Nanobody variants against the cellobiose-specific phosphotransferase component IIA

A lone histidine stands among the acidic, polar and hydrophobic side chains of a helical site on the target, the cellobiose-specific IIA component of a phosphotransferase system from the Terrabacteria group. The binder is a nanobody of 119 residues. Every structure and every verdict on binding here comes from computation, not experiment.

Target sequence: MEEWNSSAEIIAMSLIANSGAARSLAFEALKKAKLAEFDAAKELMDGANSVILKAHHSQTELLQEEAQGNGHQLSILLVHAQDHFMTSLLAIDLITEMIELYSNREGERQ

Starting nanobody: EVQLVESGGGLVQAGGSLRLSCAASGFTVSKRAMGWYRQAPGKQRVVVASINGFGEINYANSVKGRFTISRDNAKNTVYLQMNSLKPEDTAVYYCARLFGLMGDVPDSWGQGTQVTVSS

The two are predicted to dock like this:
Amino acid sequence: MEEWNSSAEIIAMSLIANSGAARSLAFEALKKAKLAEFDAAKELMDGANSVILKAHHSQTELLQEEAQGNGHQLSILLVHAQDHFMTSLLAIDLITEMIELYSNREGERQ
Amino acid sequence: EVQLVESGGGLVQAGGSLRLSCAASGFTVSKRAMGWYRQAPGKQRVVVASINGFGEINYANSVKGRFTISRDNAKNTVYLQMNSLKPEDTAVYYCARLFGLMGDVPDSWGQGTQVTVSS
Repeated sequence: MEEWNSSAEIIAMSLIANSGAARSLAFEALKKAKLAEFDAAKELMDGANSVILKAHHSQTELLQEEAQGNGHQLSILLVHAQDHFMTSLLAIDLITEMIELYSNREGERQ
Repeated sequence: EVQLVESGGGLVQAGGSLRLSCAASGFTVSKRAMGWYRQAPGKQRVVVASINGFGEINYANSVKGRFTISRDNAKNTVYLQMNSLKPEDTAVYYCARLFGLMGDVPDSWGQGTQVTVSS
């Protein structure tokens, strides 16, 4: 029980922290794109993509452990962590498209 | 503007090899899921290989062990190395950008390149 909670807690907290950090960087990138600061937006999105890669690694770790017969008990914390990861991934994907939209609008005005 | 330009198609004898190239512009290939699709005459376009933004690769069962997808981020280019080609591999091959980092829905296509495998 305690060892399971400790291991699952570490993985879940890593998922939450990295997912949240990546989402924050993506939203900052969107703010830059709205101001036509597209180089800054690109740098922030590169950062967001790097951080979400860390979250993806933590998720892969969970899947590998389950496939090896070392699966974790389902908990509200783990469900919450998965929710953070998936919603942050979707936000990054949508913000990427929105930055593309802003970039296209700027090209038309100039 | 997103553009994908395929090259490397042609006529090859069964057992031969071809390498397809997909030069991308208007986005960074390492930050998107990318795929190779093919369409045989009278058939639907189907995926043969994909690589996502995390570097995870998937192949259709019919090409596993014979085809290899890769990317060269410095050239912003995706490749499909096709070995041990069979007549049933004859198709127009398309490069696609997929939605998002892990998406499986194409949002942009190249013009296609013909691959013809003679017996």

Residues are numbered sequentially along each chain, not by an antibody scheme. Each variant is compared with the template, meaning the best design so far, which at first is the starting nanobody.

Problem: Does F54I, in the binder's CDR2, confer improved recognition of the target?

Solution: No, predicted recognition worsens. The swap replaces a flat aromatic ring with a smaller, branched side chain. Neither the template nor the variant can be placed reliably on the target, so no particular contact can be blamed.

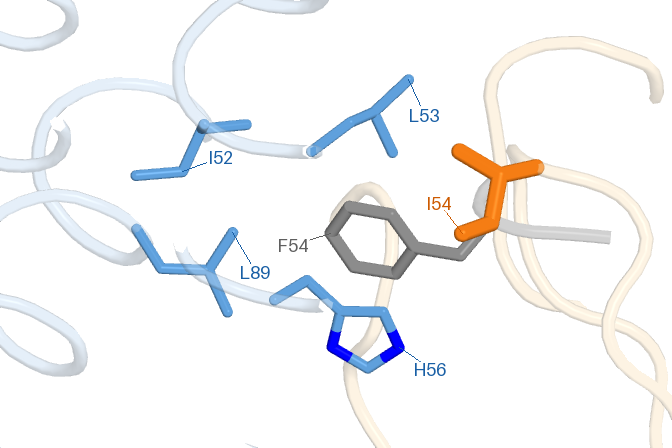
F54I near target I52, L53, H56 and L89, with the old side chain in gray, the new one in orange and target residues in blue. The close-ups each come from a single predicted structure, whose polar contacts are dashed; only those that persist from model to model count as bonds in the text.

Problem: With K31G/E56N, does the binder become less sticky toward the target?

Solution: No, it is predicted to be about equally sticky. CDR1 loses a positive charge and CDR2 a negative one, and the binding arrangement stays uncertain. The swaps could each be neutral or could cancel, and neither is kept.

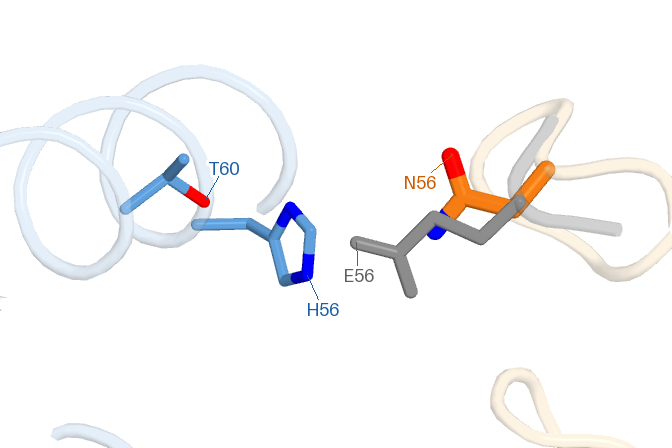
The binder's E56N swap, with target H56 and T60.

Problem: Might the R97K/G100R variant be expected to bind the target more poorly?

Solution: Yes, poorer binding is expected. In CDR3, one swap preserves a positive charge while the other puts a long, charged side chain in place of a flexible glycine. Without a dependable model of either complex, the cause remains open.

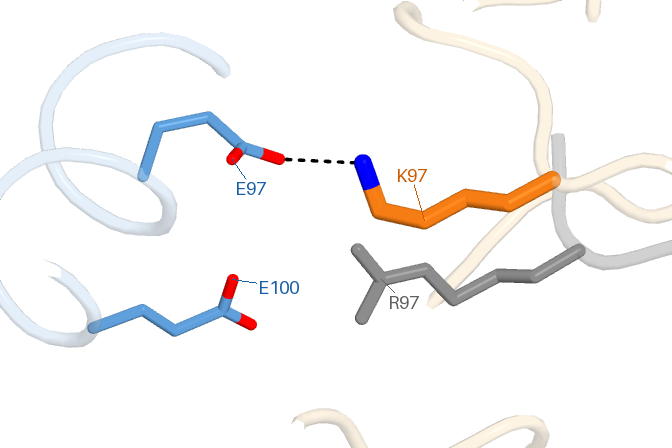
The binder's R97K swap, with target E97 and E100.

Problem: Evaluate F54S/M102S: better binder, worse binder, or equivalent?

Solution: A worse binder, by prediction. Small, polar serines replace hydrophobic side chains in CDR2 and CDR3. Having less nonpolar surface to bury is a plausible cost, though the docking is too uncertain to show it.

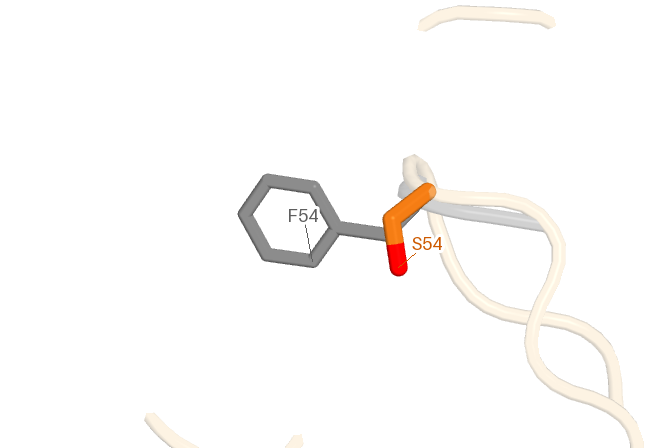
F54S, with the old binder laid onto the new pose and no target residue close enough to draw.

Problem: Would F54L/M102T be a stronger or a weaker candidate for binding the target?

Solution: Weaker, the modelling suggests. Leucine keeps binder position 54 hydrophobic but lacks the ring, while threonine makes position 102 shorter and more polar. There are no trustworthy contacts to compare, and either swap could be responsible.

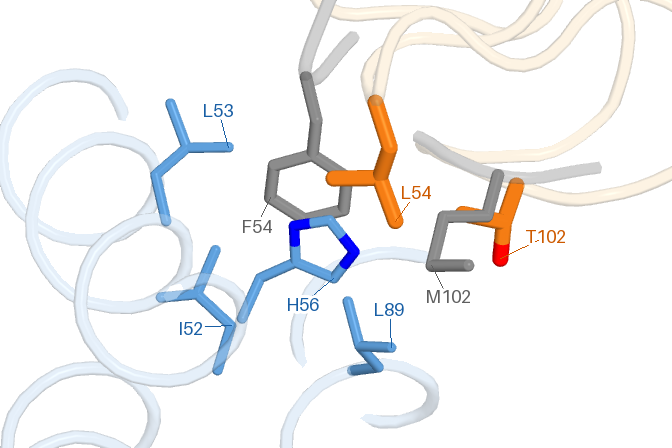
F54L/M102T, with target I52, L53, H56 and L89.

Problem: Is this binder improved by F54S/L101Y?

Solution: It appears not; predicted binding worsens. An aromatic ring leaves CDR2 and another enters CDR3. The addition does not seem to make up for the removal, but where either ring would lie on the target is unresolved.

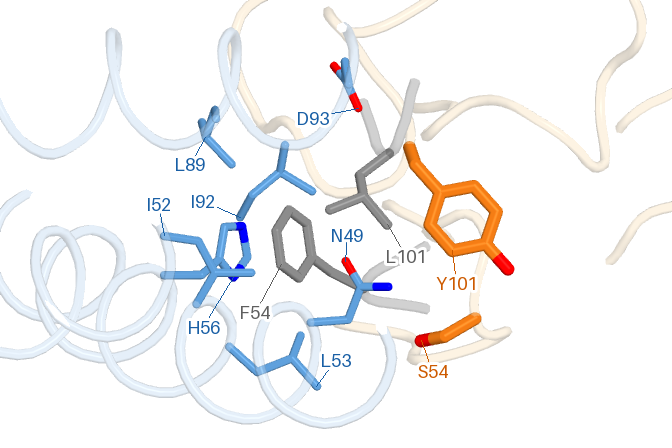
F54S/L101Y, with target residues including N49, I52, H56, L89 and D93.

Problem: Does F54N/M102N confer improved recognition of the target?

Solution: No, computed recognition worsens. Polar amides replace hydrophobic groups, and the nanobody still has no well-defined position. The result echoes the serine pair and suggests that at least one of these binder positions prefers a large or nonpolar side chain. The starting nanobody remains the template.

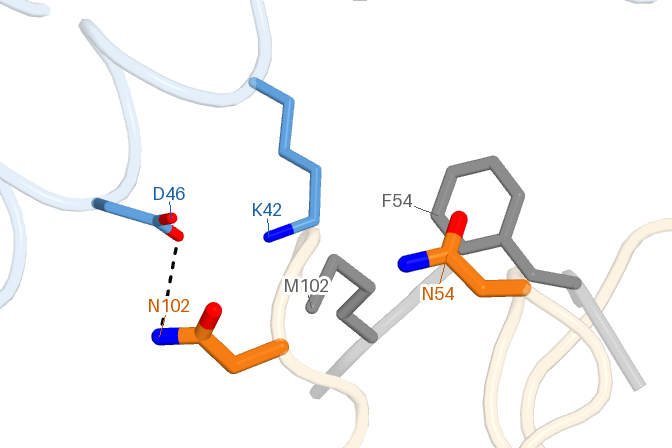
F54N/M102N, with the old binder laid onto the new pose and target K42 and D46 drawn.

Problem: With K31Y, does the binder become less sticky toward the target?

Solution: No, it is predicted to become far stickier. The nanobody now takes up a defined position, with Y31 of CDR1 resting against target N49. Because this swap comes alone, the gain belongs to it. A broad, rigid ring probably fits the helix surface better than a flexible, charged lysine. This variant becomes the template.

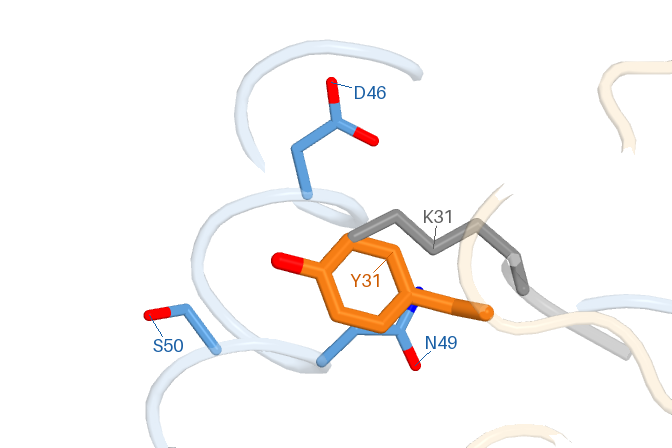
K31Y, with target D46, N49 and S50.

Problem: Might the Y31S/M102Y variant be expected to bind the target more poorly?

Solution: Yes, it is expected to bind less well. Binder S31 only grazes target N49, where the ring had rested. Binder Y102 keeps methionine's contact with target L89 and adds packing and a hydrogen bond to target H56, while binder R32 gains a salt bridge to target E100. Losing the ring at position 31 seems to outweigh these additions.

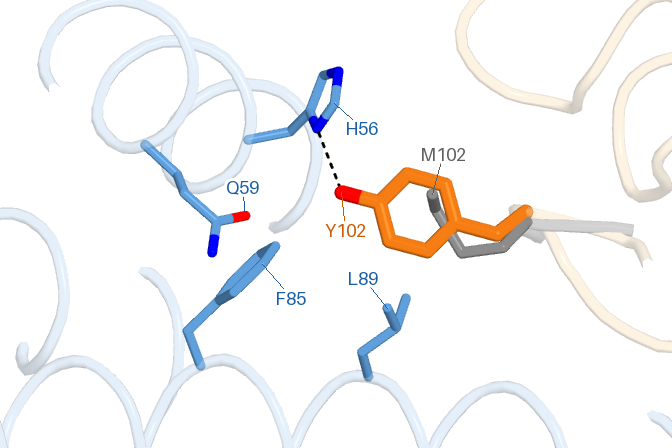
M102Y, with target H56, Q59, F85 and L89.

Problem: Evaluate F99L/L101H: better binder, worse binder, or equivalent?

Solution: A better binder, as modelled. In CDR3, H101 retains leucine's packing against target L89 and its backbone hydrogen bond to target D93, and adds side-chain hydrogen bonds to target N49 and D93. Binder L99 only brushes target E97, against which phenylalanine had packed. Histidine's ability to serve both polar and nonpolar neighbours is the likelier source of the gain, though it is not tested alone. Both swaps enter the template.

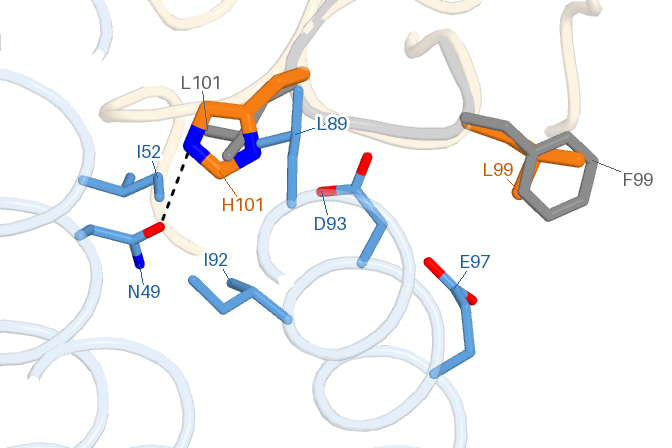
F99L/L101H, with target N49, I52, L89, I92, D93 and E97.

Problem: Would R32Y/M102Y be a stronger or a weaker candidate for binding the target?

Solution: Stronger, according to the prediction. Binder position 32 trades a salt bridge with target E97 for a hydrogen bond to it, plus packing against target T96 and E97. Binder Y102 lies against target L89, which methionine scarcely reaches in the template. Binder Y31 also gains packing with target M45 and hydrogen bonds to the side chain and backbone of target D46. CDR1 as a whole may be seated more snugly, but the credit cannot be divided between the swaps. Both are carried forward.

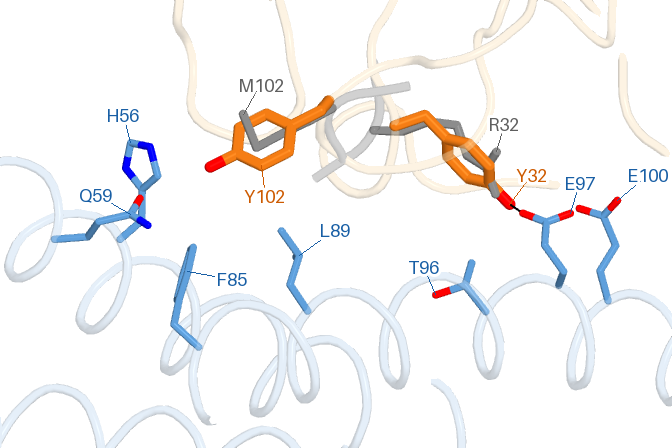
R32Y/M102Y, with target residues including H56, L89, T96, E97 and E100.

Problem: Is this binder improved by T28I/Y102F?

Solution: It appears not; computed binding worsens. I28 in CDR1 presses against target K42, which threonine only skims, and binder F102 contacts target H56 as well as L89. These added contacts do not explain the decline, a reminder that more packing need not mean a better design.

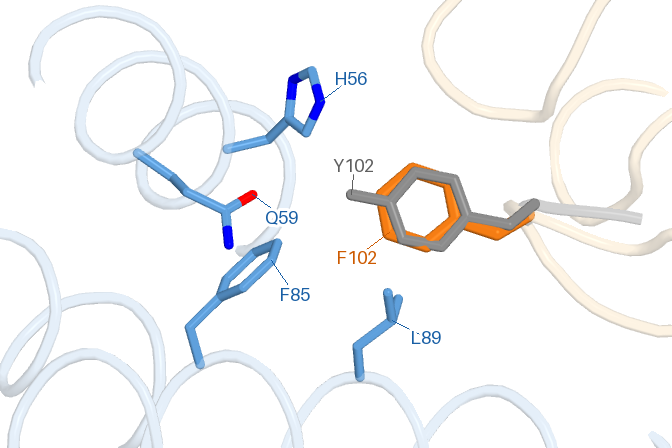
Y102F, with target H56, Q59, F85 and L89.

Problem: Does Y31R/F54M confer improved recognition of the target?

Solution: No, predicted recognition worsens sharply. Binder R31 still lies along target M45 and N49 and forms a salt bridge with D46, but tyrosine's hydrogen bonds to D46 and its contact with target T96 are gone. Binder M54 keeps target H56 and L89 while losing I52 and L53. Flexible chains probably cover this surface less well than the rings, and the new charge pair does not rescue the variant.

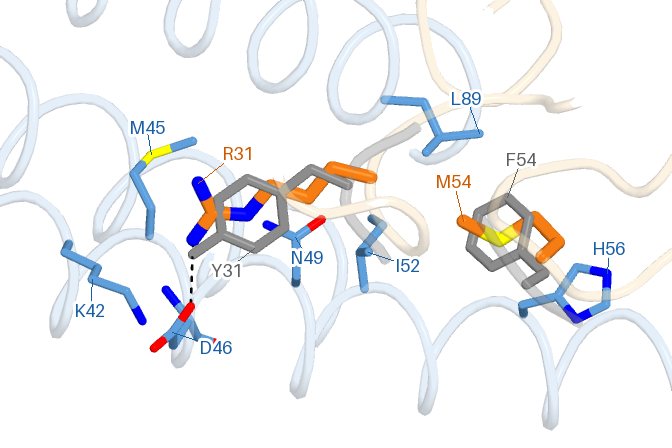
Y31R/F54M, with target residues including M45, D46, N49, I52, H56 and L89.

Problem: With Y31N/G100R, does the binder become less sticky toward the target?

Solution: Yes, far less sticky in the prediction. Binder N31 gives up tyrosine's packing and hydrogen bonds, keeping only a faint contact with target T96. Binder R100 reaches target N49, whereas glycine sat at the edge of target D93. Elsewhere in CDR3, L99 and H101 gain some packing, but H101 loses its side-chain hydrogen bond to target D93 and Y102 its packing with target L89. Both the missing ring and a disturbed loop may contribute.

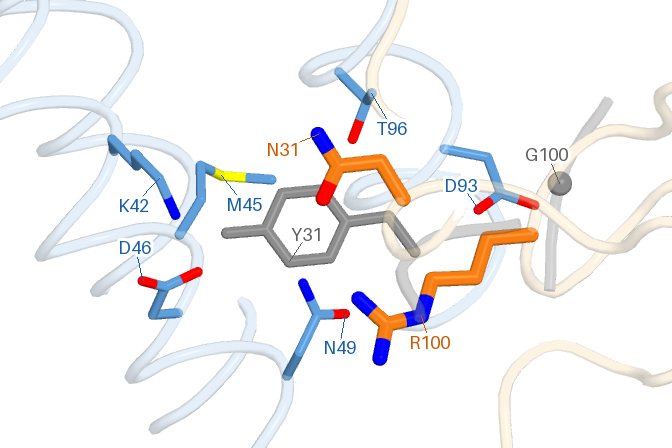
Y31N/G100R, with target K42, M45, D46, N49, D93 and T96.

Problem: Might the F54Y variant be expected to bind the target more poorly?

Solution: Yes, much poorer binding is expected. Binder F54 nestles among target I52, L53, H56 and L89, and tyrosine loses the I52 contact. Binder Y31 also loses its packing with target M45 and its hydrogen bond to the backbone of target D46, although binder R97 gains a salt bridge to target E97. The only chemical difference is a hydroxyl, which this largely nonpolar patch probably cannot accommodate without shifting the nanobody.

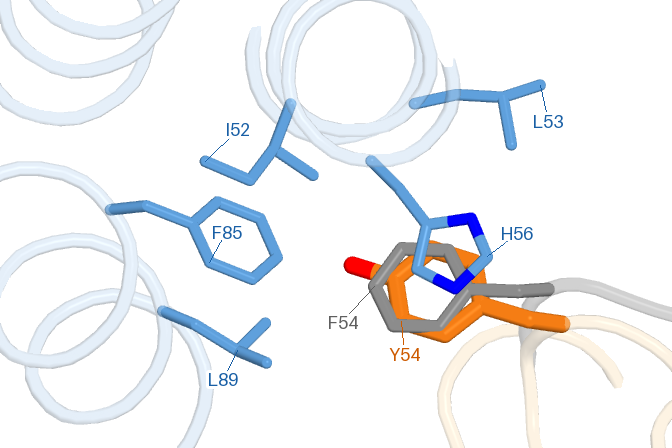
F54Y, with target I52, L53, H56, F85 and L89.

Problem: Evaluate L99Y/H101Y: better binder, worse binder, or equivalent?

Solution: A far worse binder, by computation. Binder position 99 has only a glancing contact with target E97 either way. Binder Y101 keeps most of histidine's contacts and adds packing with target I52, but loses the side-chain hydrogen bond to target D93. That loss, or the bulk of the larger ring, may be the cause, though L99Y cannot be excluded.

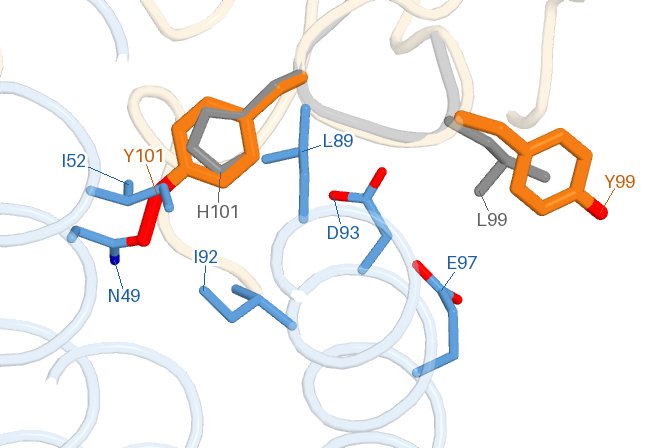
L99Y/H101Y, with target N49, I52, L89, I92, D93 and E97.

Problem: Would G26H be a stronger or a weaker candidate for binding the target?

Solution: Neither; it is modelled as roughly equivalent. G26 in CDR1 hardly meets target E100, and histidine finds no lasting partner on the target. The position seems to lie at the rim, where a side chain can point into solvent. The template keeps its glycine.

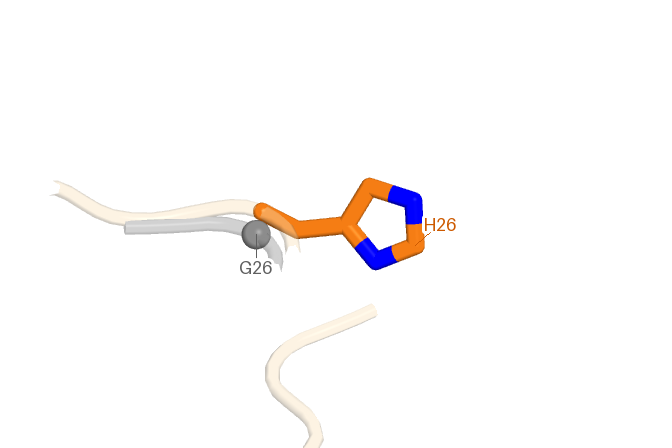
G26H, with no target residue near enough to draw.

Problem: Is this binder improved by F27L/F54I?

Solution: It appears not; predicted binding worsens greatly, and the nanobody can no longer be placed with confidence. In the template, binder F27 only grazes target E100, while binder F54 covers target I52, L53, H56 and L89. F54I is the likelier cause, since it also fares worse alone in the starting nanobody, but F27L could alter the shape of CDR1.

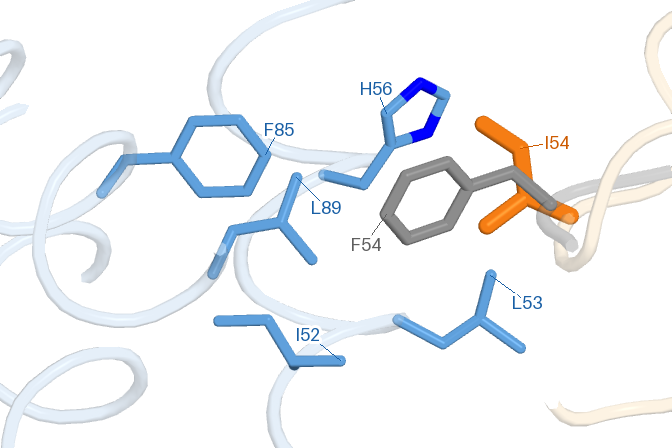
F54I, with the variant laid onto the earlier design's pose and target I52, L53, H56, F85 and L89 drawn.

The best design of the series carries K31Y/R32Y/F99L/L101H/M102Y. It is predicted to bind far better than the starting nanobody, and its interface is modelled with confidence.

Final nanobody: EVQLVESGGGLVQAGGSLRLSCAASGFTVSYYAMGWYRQAPGKQRVVVASINGFGEINYANSVKGRFTISRDNAKNTVYLQMNSLKPEDTAVYYCARLLGHYGDVPDSWGQGTQVTVSS

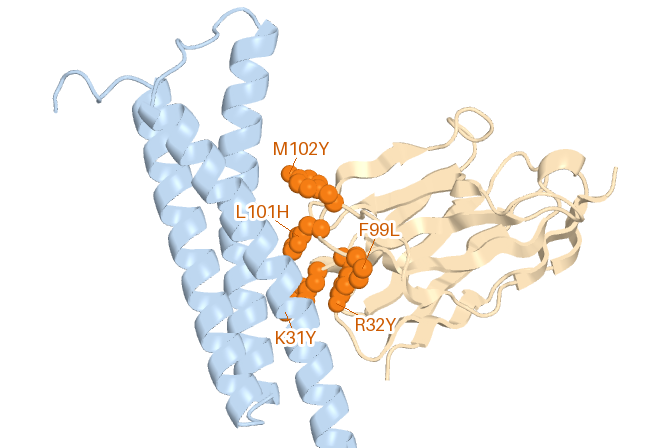
The whole final complex, with the target in pale blue, the binder in pale orange and the side chains that differ from the start as orange spheres.

The predictions favor rings from all three CDRs laid against the target's helices, each matched to the polarity of its patch. The clearest cases are binder positions 31 and 54, where single swaps have large effects. Position 31 favors tyrosine, which packs against target M45, N49 and T96 and hydrogen bonds to D46. Position 54 favors phenylalanine, with no hydroxyl, against target I52, L53, H56 and L89.

Paired swaps support histidine at binder position 101, linking target N49 and D93, and tyrosines at 32 and 102, the first against target T96 and E97 and the second against L89. Around them, binder E56 hydrogen bonds to target H56 and binder R97 forms a salt bridge with target E100. Binder D107 lies near the like charge of target E97, a possible liability that no variant tests.

The predictions argue against replacing binder F54, even with a close relative, and against trading Y31 for a small or positively charged residue. Variants with arginine at binder position 100 or tyrosine at 101 also fare worse, though always alongside another swap. In these models, an added salt bridge or extra packing does not make up for disturbing the central rings.